A binder for this site on a bacterial endoribonuclease L-PSP/chorismate mutase-like domain-containing protein must satisfy two kinds of chemistry at once. An N-terminal loop presents hydrophobic side chains interspersed with polar backbone groups, while the neighbouring helix carries both acidic and basic residues. The binders compared here are a ranked series of variants of a 118-residue nanobody. All structures and binding outcomes are computed, and none is measured.

Target sequence: MAGHVPIYLGLVGRDLSVREGYDAARAACLSGLAAARVYLGSLDRIRAIAKLAVSLATPADFQEHPKVADGASELLLNLFGADLVPPRIVLGVSSIPLGMPVEVELVFEIEA

Starting nanobody: ELQLVESGGGLVQAGGSLTVSCAASGRTSGIDRQGWSRQAPGKERELVAVINSEGKQTYADTVKGRFTISRDNAKNTLYLQMNSLKPEDTAMYYCAAVLYDDPDDTYWGQGTQVTVSG

Backbone model:
């Protein structure tokens, strides 16, 4: 199962442009949705997205975190609509394991 | 569709060198970024080198100074030159690519085995 791992390495704002960071955040979000679909059998069981958190590996002087996180947010808005997507948490961090530039955490509310 | 086929893996002694290759075929004109990952038994796949459409190269800390990613666009071939090989470099090496017009999909080869013996 190799088609879901993005090929993005390093810090957004040093090794990756803002656009490349956007694409990496979108890819990370897709990976999270793919895992949810495997667990649930269908994304139709998702009632709402309870949490969206985007962590970005960045230099200390990076200032465009929201533009990068939009990669995840825009994907979710297109799939679920604005009513089901919460405000996000976006943080810069010094590193993410394996040299990844972005990590996306999703928490779902599912139908009982 | 884009197809990727790795070759050039093998057995090499520690301190030695090896080049692995990745031939791309199909929709090669739209490649945005390419890279090499590796996976050792019992470990997660890790990205070791990336080259973007502008030729910018990025390396994992574990291979900096020893590995070089390059490509020959005329041959649609991506290379990874591995020098000063260590036993911990032993892994299945996979090439990968992402297309401009299909950024949601990563295309992977089936891998080529590199084994470094002491």
């Amino acid at each position: 199962m190799a088609g879901h791992v993005p090929i993005y390495l390093g810090l957004v704002g040093r090794d990756l442009s803002v656009r490349e960071g956007y694409d990496a955040a979108r890819a990370a979000c897709l990976s999270g949705l793919a895992a949810a679909r495997v667990y649930l059998g269908s994304l139709d069981r998702i009632r709402a997205i309870a949490k969206l958190a985007v962590s970005l590996a960045t230099p200390a002087d990076f200032q465009e975190h929201p533009k990068v996180a939009d990669g995840a947010s825009e994907l979710l808005l297109n799939l679920f609509g604005a009513d089901l997507v919460p405000p996000r948490i976006v943080l810069g961090v010094s590193s993410i394991p394996l040299g990844m530039p972005v990590e996306v955490e999703l928490v779902f509310e599912i139908e009982a | 569709e884009l197809q990727l086929v790795e070759s050039g893996g093998g057995l090499v002694q520690a301190g030695g060198s090896l080049t692995v290759s990745c031939a791309a075929s199909g929709r090669t004109s739209g490649i945005d970024r390419q890279g090499w990952s590796r996976q050792a038994p019992g470990k997660e796949r890790e990205l070791v080198a990336v080259i973007n459409s502008e030729g910018k190269q990025t390396y994992a800390d574990t291979v900096k100074g020893r590995f070089t990613i390059s490509r020959d666009n005329a041959k649609n071939t991506l290379y990874l030159q591995m020098n000063s090989l260590k036993p911990e470099d032993t892994a299945m090496y996979y090439c990968a690519a992402v297309l401009y017009d299909d950024p949601d999909d990563t295309y992977w080869g089936q891998g080529t085995q590199v084994t470094v013996s002491g």

Numbering is sequential along each chain and follows no antibody scheme. Target residues are always identified as such, and all others belong to the nanobody. Each round is compared with the baseline, the best design up to that point.

## Round 1: T106V

With T106V in CDR3, predicted affinity is lower. T106 hydrogen-bonds to the backbone of target G3 and V5, whereas the variant cannot be placed reliably. Valine has threonine's shape without its hydroxyl, suggesting that a branched, wholly nonpolar group suits this stretch of backbone poorly.

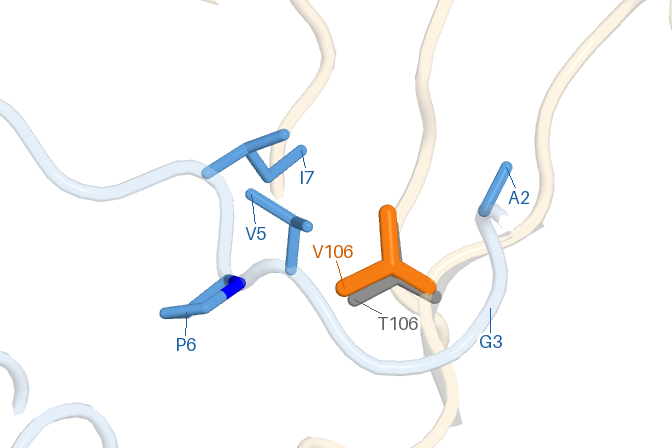
T106V beside target G3, V5 and P6, with the old side chain gray, the new one orange and target residues blue. Each close-up shows one of several predicted models, with close polar atoms joined by dashes; the description keeps to bonds found in a majority of the models.

## Round 2: R33L

R33L in CDR1 is predicted to diminish binding greatly. R33 lies against target I7 and Y8, hydrogen-bonds to the backbone of that isoleucine and forms a salt bridge with target E20. Leucine can supply only the packing, which may explain why no dependable binding mode emerges.

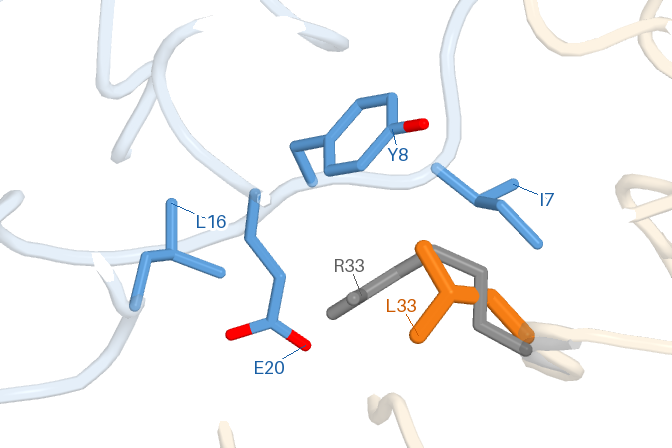
R33L with target I7, Y8, L16 and E20.

## Round 3: G35W + T58M

G35W + T58M is a far poorer predicted binder. In the baseline, G35 of CDR1 grazes target I7, and T58 of CDR2 rests on target L9. The variant's orientation is uncertain. Added bulk could crowd the target loop, but neither mutation can be blamed individually.

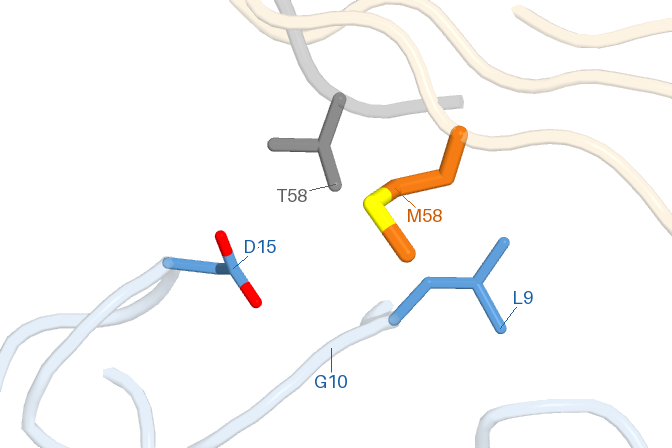
T58M near target L9, G10 and D15.

## Round 4: T106N

T106N is predicted to be tolerated, without a clear gain, so the baseline stands. Asparagine keeps the hydrogen bond to the backbone of target V5, loses the one to target G3 and adds contact with target I7. These changes appear to balance.

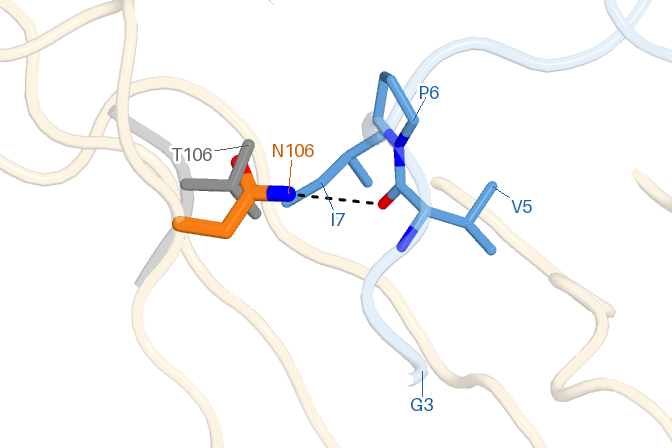
T106N alongside target G3, V5, P6 and I7.

## Round 5: T106A

T106A is predicted to boost binding and enters the baseline. Both of threonine's hydrogen bonds disappear, and alanine only brushes target P6. Elsewhere, R33 gains a hydrogen bond to target Y8, and D32 pairs with target R19, although it also approaches the like-charged target E20. K56 loses a hydrogen bond to target D15, and K64 moves away from target R14. A smaller side chain may let the wider interface settle more favorably.

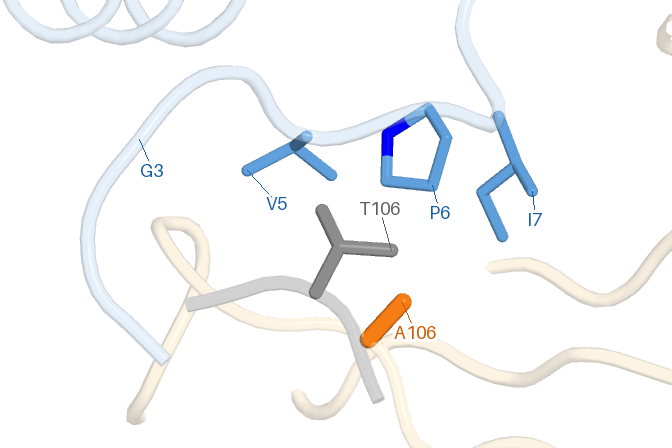
T106A with target G3, V5, P6 and I7.

## Round 6: G35E

G35E is predicted to be severely damaging. Glycine makes only marginal contact with target I7, and the glutamate variant yields no trustworthy complex. A charged side chain probably finds too little room, and too little water, beside this hydrophobic segment.

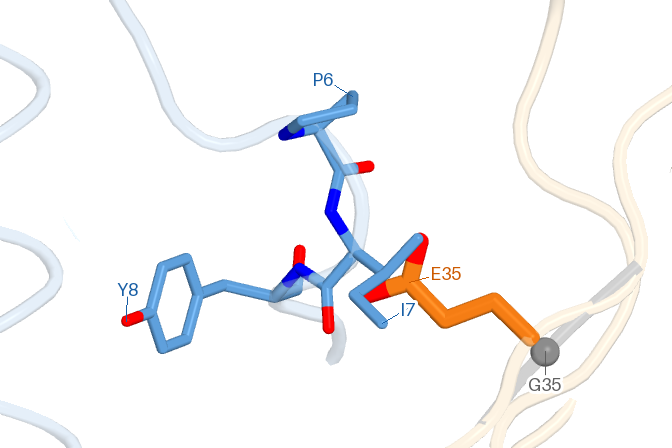
G35E next to target P6, I7 and Y8.

## Round 7: N52D

N52D in CDR2 leaves predicted affinity about the same and is not retained. A light contact with target E20 becomes a close approach of two negative charges. The nanobody shifts, and K56 forms a salt bridge with target E20 while D32 loses its own with target R19. The rearrangement may offset the repulsion.

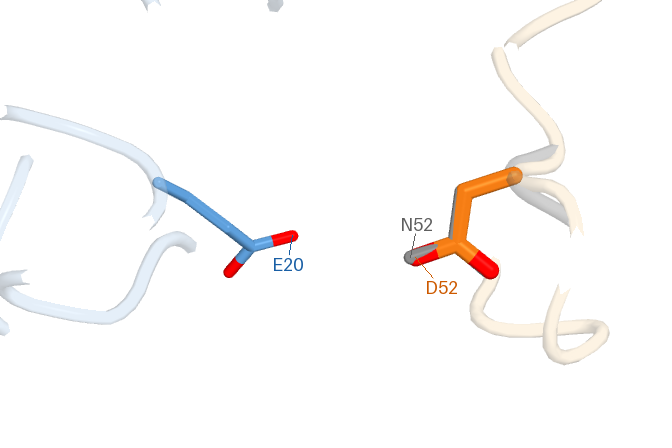
N52D and target E20.

## Round 8: T58M + V98Y

Predicted affinity is much lower for T58M + V98Y. The baseline sets T58 against target L9 and D15, and V98 of CDR3 against target I7. Both replacements are larger and may not fit, but the variant's geometry is unresolved and their effects cannot be separated.

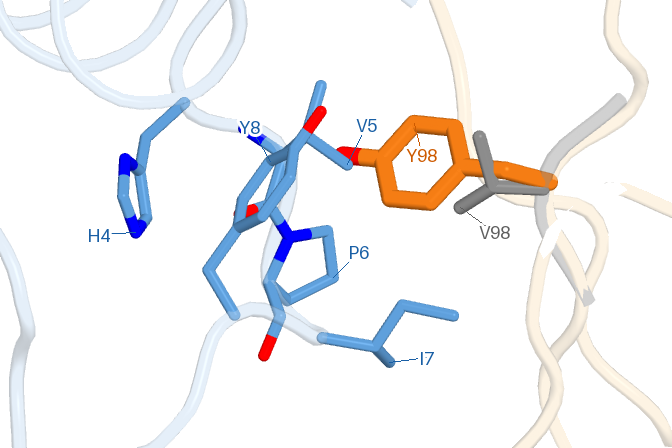
V98Y along target residues H4 to Y8.

## Round 9: V98M

V98M gives a better predicted binder and is carried forward. Where valine contacts only target I7, methionine spans target P6, I7 and Y8, plausibly because its long, flexible side chain can follow the loop. Framework residues E44 and L47 also gain contacts with target L98 and L9, respectively. The improvement comes despite the loss of the D32 salt bridge and of the R33 hydrogen bond to target I7.

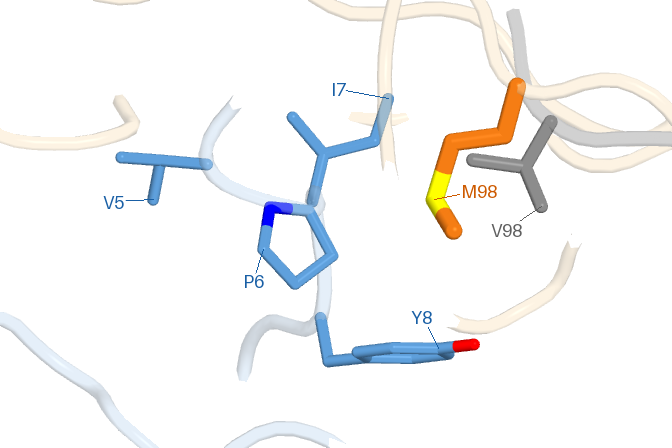
V98M beside target V5, P6, I7 and Y8.

## Round 10: M98L + D104Q

M98L + D104Q, both in CDR3, is predicted to diminish binding sharply. Leucine retains target I7 and Y8 but misses target P6. Glutamine still lies against target L30, yet lacks the charge that pairs D104 with target R26. L47 and V50 also lose contact with target L9. Reduced packing and the missing salt bridge could both contribute.

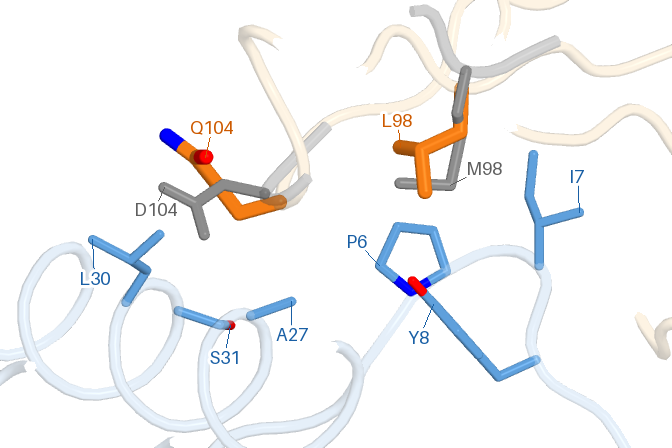
M98L + D104Q with target P6, I7, Y8 and L30.

## Round 11: T58Y

With T58Y, predicted affinity is far lower. Threonine sits against target L9 and D15, and no convincing arrangement is found for tyrosine. Since both carry a hydroxyl, the bulky ring is the likelier problem, consistent with the two variants containing T58M.

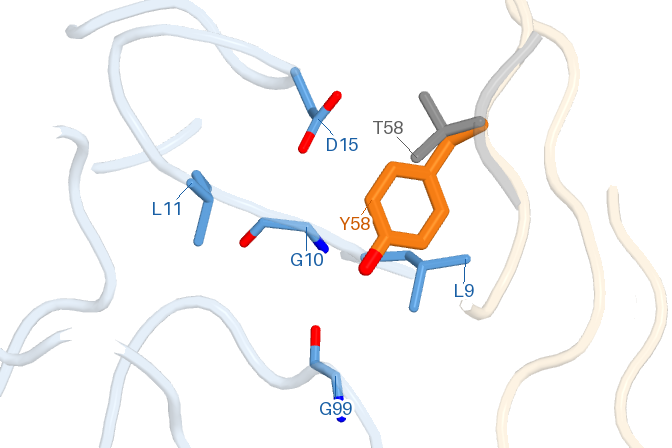
T58Y near target L9, G10, L11 and D15.

## Round 12: R33G

R33G makes a much poorer predicted binder. It deletes the side chain that covers target I7 and Y8 and pairs with target E20, leaving the complex ill-defined. Together with R33L, this suggests that the position needs arginine's combination of reach and charge.

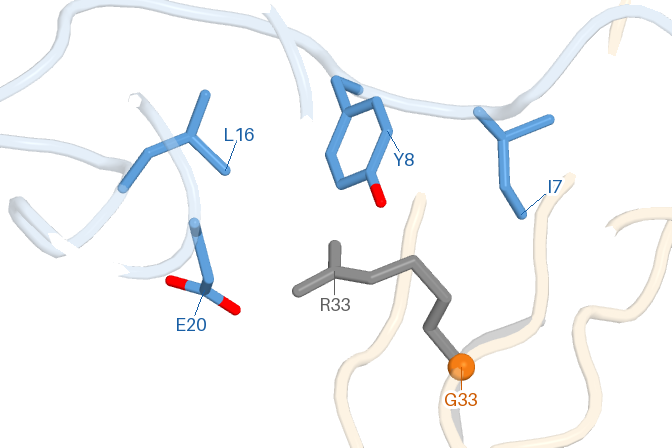
R33G with target I7, Y8, L16 and E20.

## Round 13: Q34Y + A106W

Q34Y + A106W is predicted to be highly damaging. Q34 of CDR1 skims target I7, and A106 lightly touches target H4, V5 and P6. The variant has no reliable placement. Crowding by tryptophan would fit the earlier preference for alanine, although Q34Y may equally be responsible.

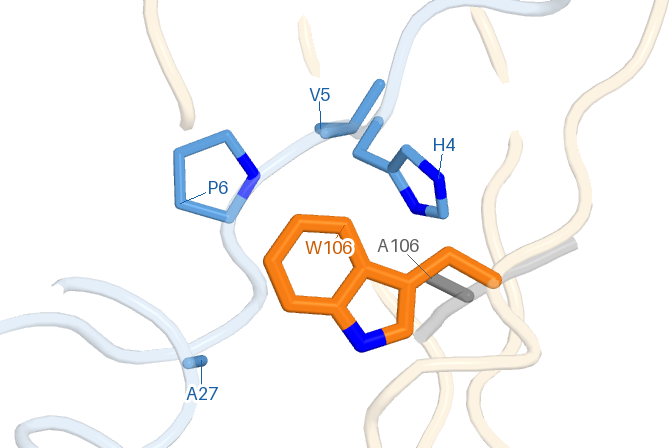
A106W among target H4, V5, P6 and A27.

## Round 14: R33W + M98I

For R33W + M98I, predicted affinity is much lower. Both original residues engage target I7 and Y8, so the mutations disturb a shared patch, and the new contacts cannot be assigned with confidence. Tryptophan cannot form the salt bridge with target E20, a plausible cause, but isoleucine may add to the loss.

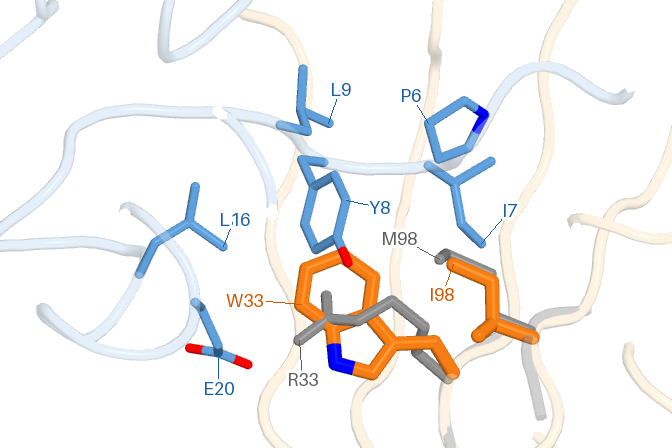
R33W + M98I with target P6, I7, Y8 and E20.

## Round 15: M98I

M98I alone is predicted to diminish binding, though less than it does alongside R33W. Isoleucine keeps target I7 and Y8 but loses target P6, and the P103 backbone no longer hydrogen-bonds to target Y8. New hydrogen bonds from R33 and N52 apparently do not compensate. Valine, leucine and isoleucine all lack methionine's packing against target P6, which points to the value of an unbranched chain.

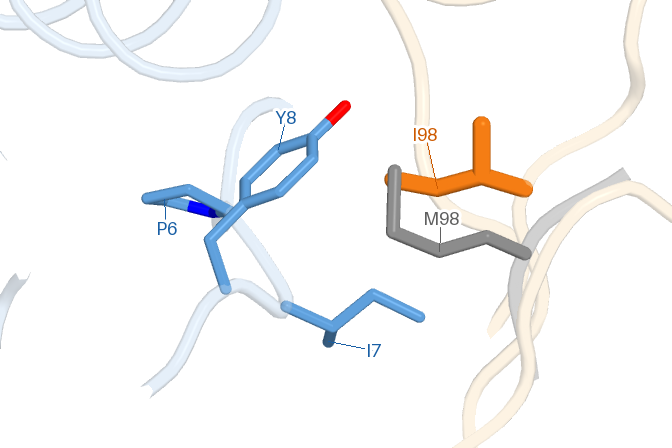
M98I beside target P6, I7 and Y8.

## Round 16: D32Y + Y100E

D32Y + Y100E is predicted to be advantageous and becomes the baseline. In CDR1, D32 has no persistent partner, whereas tyrosine lies against target Y8 and E20 and hydrogen-bonds to target D23. Position 100 in CDR3 makes no lasting contact with either side chain. R33, N52 and A106 gain hydrogen bonds to target I7, E20 and H4, respectively. The contacts suggest a role for Y32, but neither mutation is tested alone.

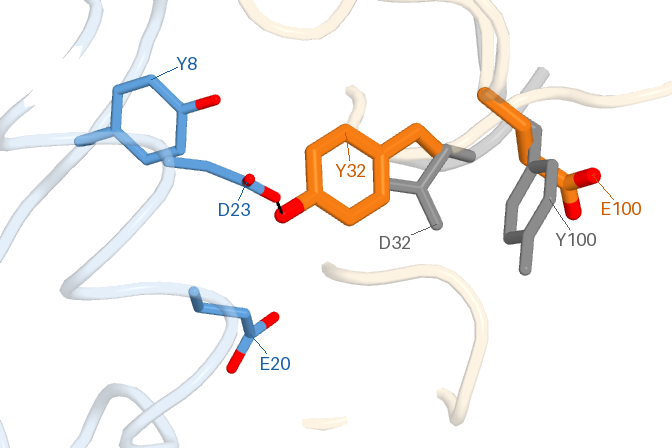
D32Y + Y100E with target Y8, E20 and D23.

## The preferred interface

The best design combines D32Y + V98M + Y100E + T106A. Its predicted affinity is far higher than that of the starting nanobody, and its interface is modelled with confidence.

Final nanobody: ELQLVESGGGLVQAGGSLTVSCAASGRTSGIYRQGWSRQAPGKERELVAVINSEGKQTYADTVKGRFTISRDNAKNTLYLQMNSLKPEDTAMYYCAAMLEDDPDDAYWGQGTQVTVSG

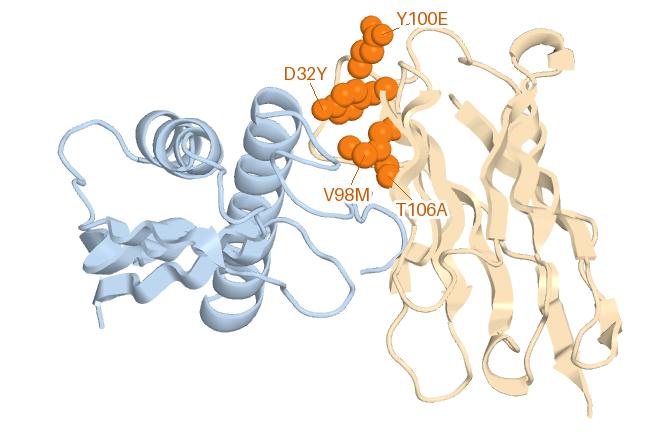
The final complex, with the target pale blue, the nanobody pale orange and side chains that differ from the start as orange spheres.

The predictions favor a binder that surrounds target residues V5 to L9 with nonpolar surface, supplied by L47, V50, A96, W108 and a flexible methionine at 98. They also favor charge pairing with the helix, most clearly between R33 and target E20, and probably between D104 and target R26. Tyrosine at 32, seen only together with E100, links loop and helix through its ring and hydroxyl. Small residues are preferred close to the loop: glycine at 35, threonine at 58 and alanine at 106. The changes to avoid, on these predictions, are replacing R33, putting a branched side chain at 98, introducing glutamate at 35 and adding bulk at 58.